Nanobody mutations against a bacterial copper chaperone

The target is a copper chaperone from Bacteroidota; the sequence shown may be one domain of it: MTHTNVLVFKTSVASQHAVKELAPVLNRAAGSGNWNFALDDCDRILRIKSTEVPAELAIFILNESGFDCIELED

The binder is a nanobody of 123 residues, and the first parent sequence is: QVQLQESGGGLVQAGGSLRVSCAASGRTSDIIIVAWFRQAPGKEREFLAAMANNGGTAYGDSVRGRFTISRDYAKNSVDLQLDGLRPEDTAVYYCAALVANEPGRPSPPTFYWGQGTQVTVSS

The predicted pose of the binder on its target:
Amino acid sequence: MTHTNVLVFKTSVASQHAVKELAPVLNRAAGSGNWNFALDDCDRILRIKSTEVPAELAIFILNESGFDCIELED
Amino acid sequence: QVQLQESGGGLVQAGGSLRVSCAASGRTSDIIIVAWFRQAPGKEREFLAAMANNGGTAYGDSVRGRFTISRDYAKNSVDLQLDGLRPEDTAVYYCAALVANEPGRPSPPTFYWGQGTQVTVSS
């Protein structure tokens, strides 16, 4: 079992085009295969599976790209 | 590859100030984000601040306007100004760099870490 924490965010990312634009920086920050978007969710969910990325940094990355991002804790 | 060296730590009385600096060497053009963290004994590593190449900044909630991240172009460093220091700010302060453009590395994200600089705040 992986012991990596999973961070979950509500975002304003609404298209596959936006996901493609974010992919390079998310791949570097979290690693390829360690993040995904559920765009069919009404909250446009981002999940990050990494212990090295603090939630604040993930929020910073999305905000710098022009997207809202709020951590969901429960 | 990138090497990071922190400096500027020390002993200071409560209410005082320190500036800690993060000097980078090596392939510094590949750095996309520099961040500061701290870790006190027995505690989890805590995010303090980050700066992107475009000058954008972010701060952790615990430092709410007391710490300021900036770039010192004369020293080619990313600094963290620590103001209004309290005994609970005592920790080892680390800088970290997120590096872009490693095309032969599909592996997990790589932060390059400095060795840390001790900040001790006395009452």

Every structure and every outcome described here is computed, not measured in a laboratory.

1. Which better describes the variant with A to G at position 58: a predicted stronger binder than the parent sequence, or a weaker one?

Result: A stronger binder, by prediction. Position 58 is in CDR2, where the binder's A58 rests against F60 of the target. G58 has no side chain and makes only slight contact with F60. The hydrogen bond from the binder's N54 to the target's E64 disappears as well. Both changes are losses, so the contacts do not explain the gain. G58 is carried forward into the new parent sequence.

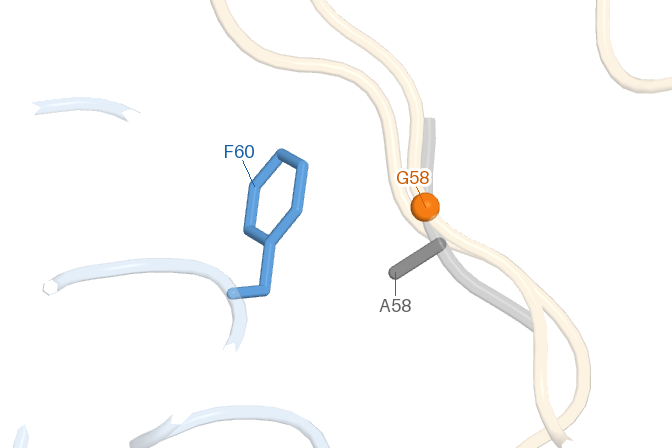
A to G at position 58, near target residue F60, with the old side chain gray, the new one orange and the target's residues blue. In every panel, a dashed line is a polar contact in that particular model; the description keeps to bonds found in a majority of the models.

2. Would the variant with A to L at position 52, G to W at position 58, E to Y at position 102 and S to N at position 107 be predicted to bind the target less well than the parent sequence?

Result: Yes, far less well in the computed comparison. In the parent, A52 in CDR2 lies against the target's F60, and G58 just grazes the same residue. In CDR3, E102 has a light contact with R28, and S107 hydrogen-bonds to N34. The model of the variant does not settle on a reliable binding position, so its new contacts cannot be read. One inference is that L52 and W58 put too much bulk beside F60, but the four mutations cannot be separated. The parent sequence stays as it was.

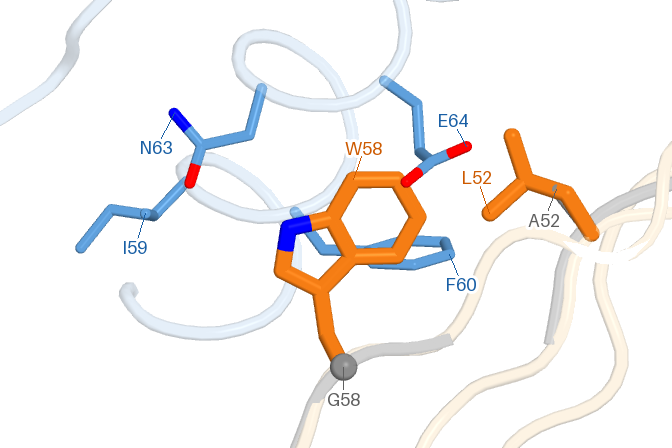
G to W at position 58 and A to L at position 52, near target residues I59, F60, N63 and E64.

3. Is predicted binding to the target enhanced by the variant with A to Q at position 100, N to H at position 101, E to Q at position 102 and P to M at position 109?

Result: No, it is greatly diminished in the prediction. All four positions are in CDR3. In the parent, A100, N101 and E102 each make a slight contact with the target's R28, while P109 sits against A29 and A30. The variant again has no dependable modelled placement. Replacing the compact P109 with a longer, more flexible methionine may disturb the fit against those two small alanines, though this is only an inference and any of the four could be responsible. None of them is kept.

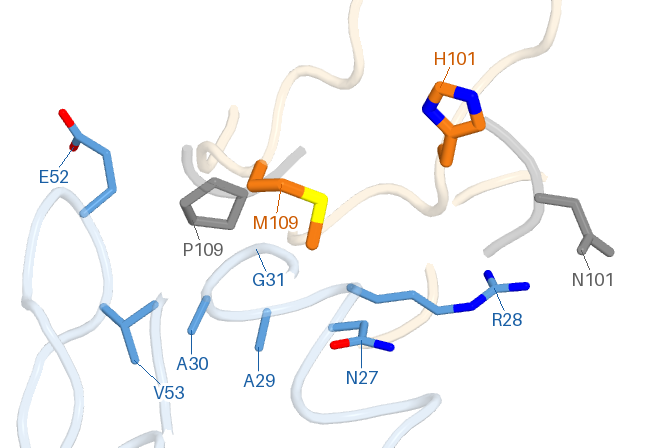
P to M at position 109 and N to H at position 101, near target residues N27, R28, A29, A30, G31, E52 and V53.

4. Imagine a version of this binder that differs from the parent sequence only by I to Y at position 32, A to Q at position 100 and F to K at position 111. How would its predicted affinity for the target compare?

Result: Much lower predicted affinity than the parent. The binder's I32, in CDR1, lightly touches V25 of the target, and A100 lightly touches R28. F111, in CDR3, has the more substantial role, covering L57. With the three mutations, no trustworthy bound arrangement emerges. A charged lysine is a poor replacement for an aromatic ring against a leucine, which may account for part of the loss. The parent sequence is unchanged.

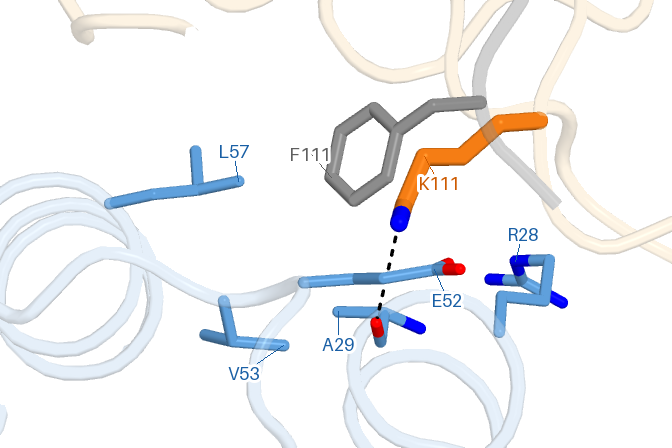
F to K at position 111, near target residues R28, A29, E52, V53 and L57.

5. How do E to Q at position 102, S to R at position 107, T to N at position 110 and F to L at position 111 together alter the way the binder is predicted to recognise the target?

Result: Recognition improves in the model. The whole binder shifts on the target. The side chain of N110 now hydrogen-bonds to the backbone of A29, where T110 only brushed R28. L111 leaves L57 and settles against E52 and P54. Q102 has no lasting contact, and R107 gives up the hydrogen bond S107 made to N34, keeping a faint contact with T51. Elsewhere, I32 reaches A29, A100 lies against R28, and the backbone of N101 bonds to the backbone of R28, while L98 moves off R28. The new bond from N110 may contribute, but the four changes share the credit. All four are carried forward.

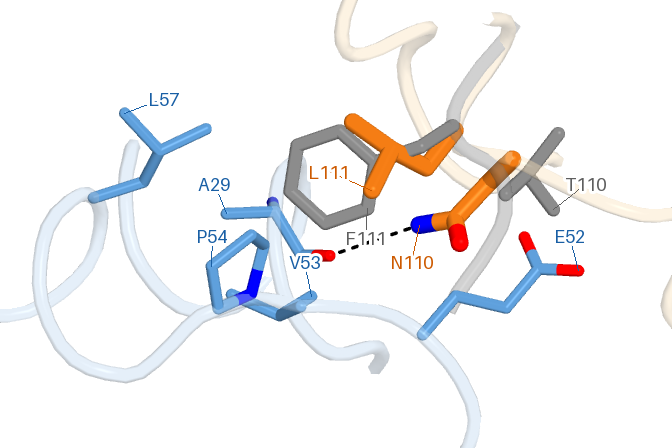
F to L at position 111 and T to N at position 110, near target residues A29, E52, V53, P54 and L57.

6. Will the target be bound less tightly, by prediction, after A to L at position 100?

Result: Yes, less tightly in the prediction. A100, in CDR3, already lies against the target's R28. L100 keeps that contact and adds P24. Yet I32 loses its contacts with R28 and A29, and N101 loses its contact with G31. As this is a single mutation, the loss belongs to it. A likely reading is that the larger leucine gains a neighbor of its own while pushing other binder residues out of place. A100 stays.

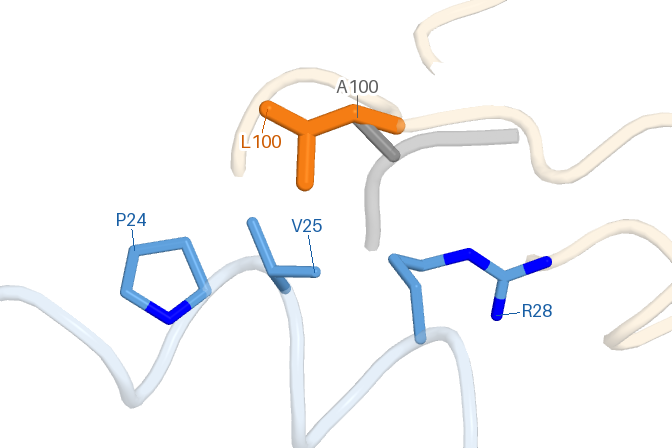
A to L at position 100, near target residues P24, V25 and R28.

7. Which better describes the variant with N to S at position 101: a predicted stronger binder than the parent sequence, or a weaker one?

Result: Neither; it is predicted to bind about equally well. N101 joins its backbone to that of the target's R28, uses its side chain to hydrogen-bond to the backbone of R28 and A29, and rests against G31. S101 keeps only the backbone-to-backbone bond. N110 also loses its bond to the backbone of A29, while P109 gains contacts with A29 and A30. Those gains may offset the losses, which would fit the even outcome. The mutation is not adopted, so N101 remains.

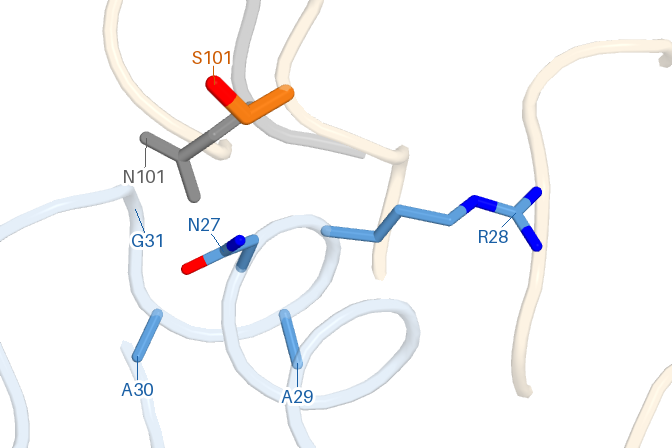
N to S at position 101, near target residues N27, R28, A29, A30 and G31.

8. Would the variant with G to L at position 56, V to L at position 99, N to R at position 110 and L to Y at position 111 be predicted to bind the target less well than the parent sequence?

Result: Yes, far less well by prediction. In the parent, G56 in CDR2 skims F60 and E64 of the target, and V99 in CDR3 skims R28. N110 holds the backbone of A29 through its side chain, and L111 lies against E52 and P54. The variant's modelled position cannot be relied on. Swapping N110 for a long, positively charged arginine probably sacrifices a useful bond close to the target's own R28, but the other three mutations may matter too. All four are dropped.

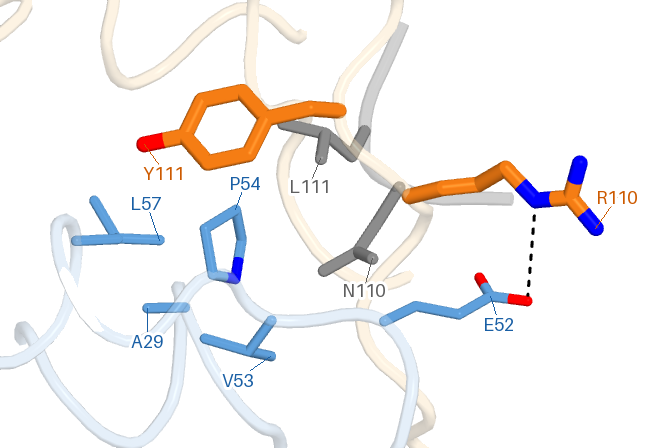
L to Y at position 111 and N to R at position 110, near target residues A29, E52, V53, P54 and L57.

9. Is predicted binding to the target enhanced by the variant with I to Y at position 32, L to I at position 98 and N to R at position 101?

Result: No, it is strongly diminished in the model. In the parent, I32 lies against the target's R28 and A29, L98 covers A29, and N101 has its bonds to R28 and A29 and its contact with G31. The variant yields no reliable pose to compare. R101 would place a positive charge near the positively charged R28, so repulsion is a reasonable suspicion, though the three mutations are not tested apart. The parent sequence stands.

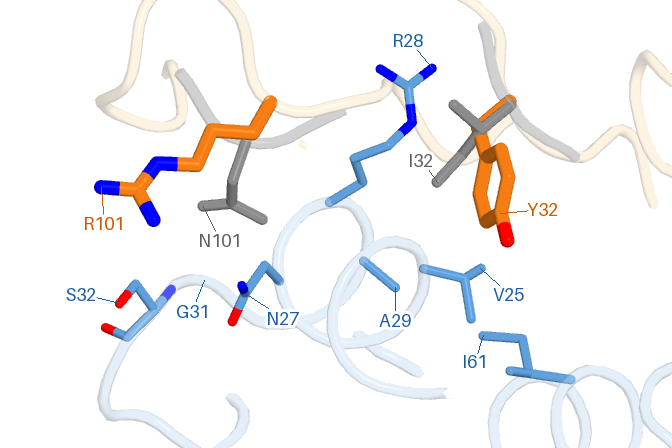
N to R at position 101 and I to Y at position 32, near target residues V25, N27, R28, A29, G31, S32 and I61.

10. Imagine a version of this binder that differs from the parent sequence only by L to Y at position 98. How would its predicted affinity for the target compare?

Result: Much lower predicted affinity than the parent. L98 is a CDR3 residue whose greasy side chain lies against A29 of the target. With Y98 in its place, the model no longer finds a convincing way to dock. Here one mutation carries the whole effect. Tyrosine is larger than leucine and carries a polar hydroxyl, so it may simply not fit this spot. L98 is retained.

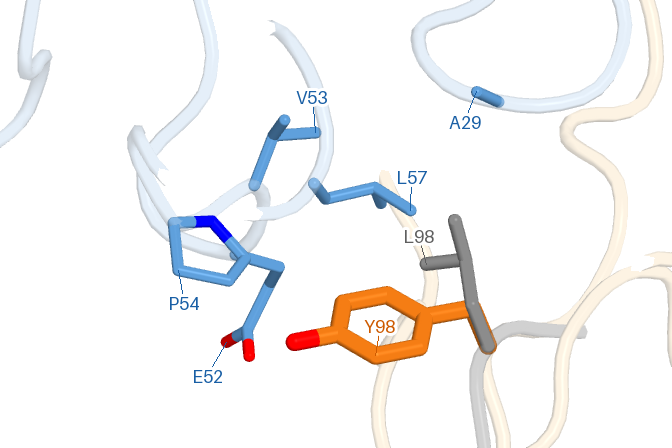
L to Y at position 98, near target residues A29, E52, V53, P54 and L57.

11. How do N to Q at position 101, P to G at position 103 and R to P at position 107 together alter the way the binder is predicted to recognise the target?

Result: Recognition improves by prediction. Q101 keeps the backbone-to-backbone hydrogen bond with the target's R28. It gives up the side-chain bonds N101 made to the backbone of R28 and A29, but now lies against A30 as well as G31. Position 103 has no lasting contact before or after. R107 grazes T51, whereas P107 grazes N34. The longer glutamine's wider coverage may help, but the three mutations are not separated. Q101, G103 and P107 all enter the new parent sequence.

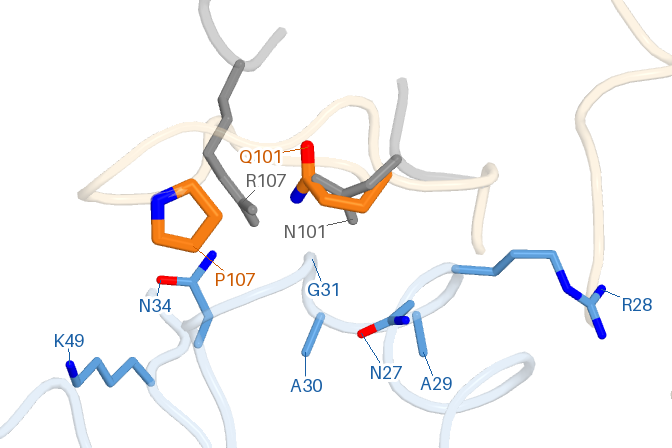
N to Q at position 101 and R to P at position 107, near target residues N27, R28, A29, A30, G31, N34 and K49.

12. Will the target be bound less tightly, by prediction, after I to V at position 32, V to T at position 34, Q to D at position 101 and L to F at position 111?

Result: Yes, much less tightly in the computed comparison. The binder shifts. V32 loses the contacts I32 had with R28 and A29, and position 34 touches nothing lasting either way. D101 stays against R28 but loses the backbone bond and the contacts with A30 and G31. F111 trades P54 for E52 and L57. N110 loses its bond to A29, A100 leaves R28, and L98 exchanges L57 for R28. F47 gains P54, but the binder's D61 comes close to the target's E56. Those two negative charges should repel, which may add to the cost. The parent sequence is kept.

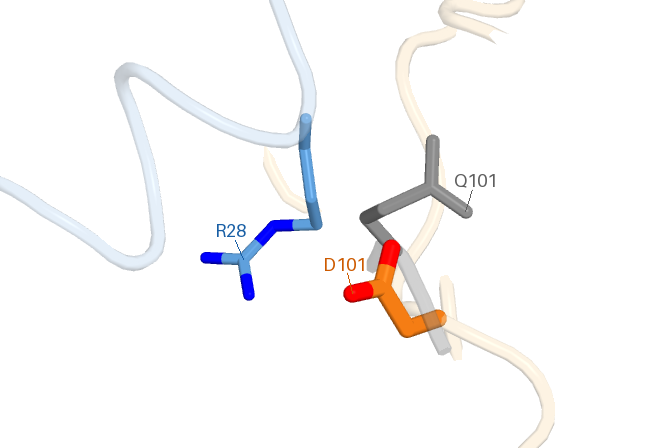
Q to D at position 101, near target residue R28.

13. Which better describes the variant with L to I at position 98, Q to D at position 101 and N to L at position 110: a predicted stronger binder than the parent sequence, or a weaker one?

Result: A far weaker one, by prediction. I98 covers R28 and A29 of the target but loses L57. D101 has only a faint contact with R28. L110 touches G31, without the side-chain bond N110 made to the backbone of A29; leucine's side chain cannot form one, a plausible part of the loss. The pose moves too: I32 leaves R28 and A29, and I33 leaves I61. A52 gains E64, and the backbone of V99 gains a bond to R28, evidently not enough to compensate. Nothing is carried forward.

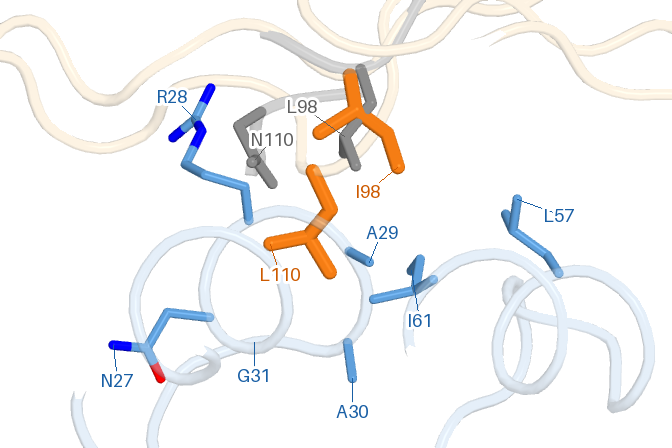
L to I at position 98 and N to L at position 110, near target residues N27, R28, A29, A30, G31, L57 and I61.

14. Would the variant with G to R at position 56, G to S at position 58 and L to F at position 111 be predicted to bind the target less well than the parent sequence?

Result: Yes, far less well in the model. The two CDR2 glycines sit close to the target with little contact, G56 near F60 and E64 and G58 near F60. L111 rests against P54. The variant has no well-defined modelled pose. Arginine's charge could in principle attract E64, yet no benefit appears; its size may be the obstacle at so close a position. That remains a guess, as the three mutations come together. The parent sequence is unchanged.

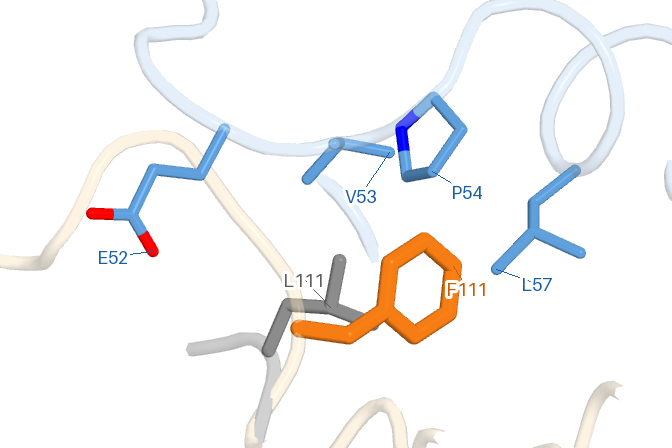
L to F at position 111, near target residues E52, V53, P54 and L57.

15. Is predicted binding to the target enhanced by the variant with A to M at position 50, L to Y at position 98, Q to M at position 101 and P to A at position 107?

Result: No, it is greatly diminished by prediction. In the parent, A50 in CDR2 lies against the target's F60, L98 covers A29 and L57, Q101 has its backbone bond to R28 and its contacts with A30 and G31, and P107 grazes N34. None of this can be traced in the variant, whose position is unresolved. Y98 alone was already very costly in an earlier parent, so it is a likely contributor here, while the share of the other three is unknown. All four are rejected.

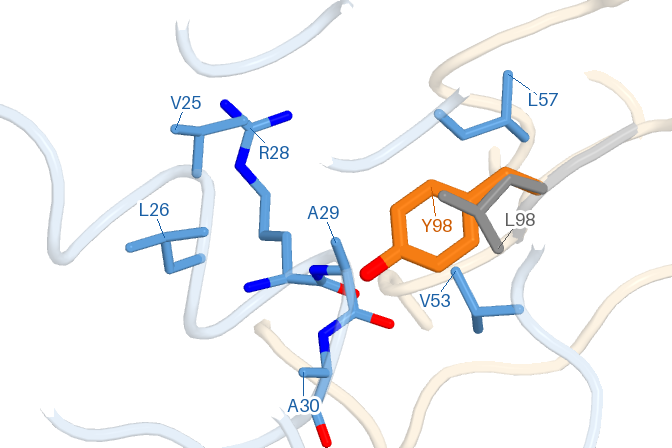
L to Y at position 98, near target residues V25, L26, R28, A29, A30, V53 and L57.

16. Imagine a version of this binder that differs from the parent sequence only by I to V at position 32, L to I at position 98, Q to D at position 101 and R to N at position 105. How would its predicted affinity for the target compare?

Result: Much lower predicted affinity than the parent. V32 keeps R28 of the target but loses A29. I98 still covers A29 and L57 and adds R28, so contacts at that position do not account for the drop. D101 merely grazes N27 and R28; being shorter than glutamine, it may no longer reach A30 and G31. Position 105 has no lasting contact in either version. N110 swaps its bond to the backbone of A29 for simple contact, and L111 leaves P54 while its backbone bonds to E52. The parent sequence remains.

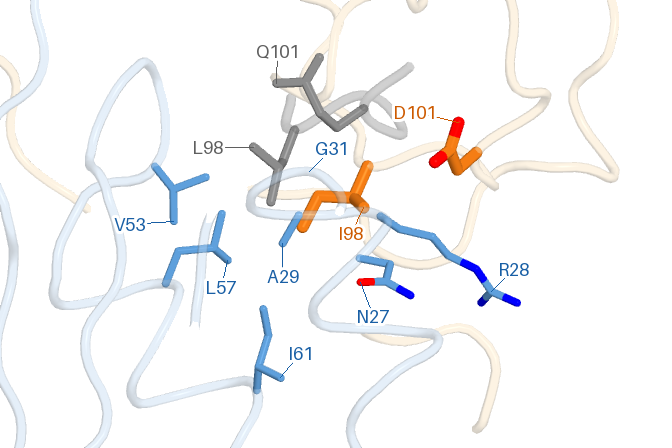
L to I at position 98 and Q to D at position 101, near target residues N27, R28, A29, G31, V53, L57 and I61.

The overall best is therefore the parent that carries G58, Q101, Q102, G103, P107, N110 and L111, predicted to bind far better than the starting design: QVQLQESGGGLVQAGGSLRVSCAASGRTSDIIIVAWFRQAPGKEREFLAAMANNGGTGYGDSVRGRFTISRDYAKNSVDLQLDGLRPEDTAVYYCAALVAQQGGRPPPPNLYWGQGTQVTVSS

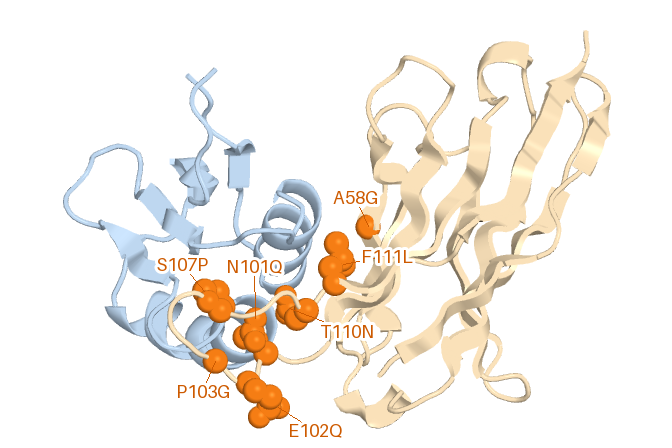
The whole final complex, with the target pale blue, the binder pale orange and the side chains that differ from the start shown as orange spheres.

What does this target want from a binder? The predictions favor a close, mostly uncharged fit to two helical stretches, one around R28 to A30 and the other from E56 to E64, along with the loop at P54.

On the binder, CDR3 carries much of the interface. Position 98 favors leucine, against A29 and L57; tyrosine alone is very costly, and isoleucine appears only in losing combinations. Position 100 favors small alanine, since leucine alone is worse. Position 101 favors a neutral polar residue: asparagine and serine come out even, glutamine arrives with an improvement, and aspartate, arginine, histidine and methionine occur only in losing groups. Asparagine at 110 suits the backbone of A29, and leucine at 111 suits P54, though both came in with other changes.

F60 favors small residues near it. Glycine at 58 beats alanine on its own, and alanines at 50 and 52 lie against F60 in the final model. Larger replacements at 50, 52, 56 and 58 appear only in losing groups. In CDR1, isoleucine at 32 covers R28 and A29, while valine and tyrosine there never accompany a gain. I33, F37 and F47 also touch the target but are never varied, so their importance is untested.

The predictions therefore advise against bulk beside F60, against tyrosine at 98, and against giving up the neutral side chains at 101 and 110. They also warn that an added contact is no guarantee of a gain, because one larger side chain can cost its neighbors theirs.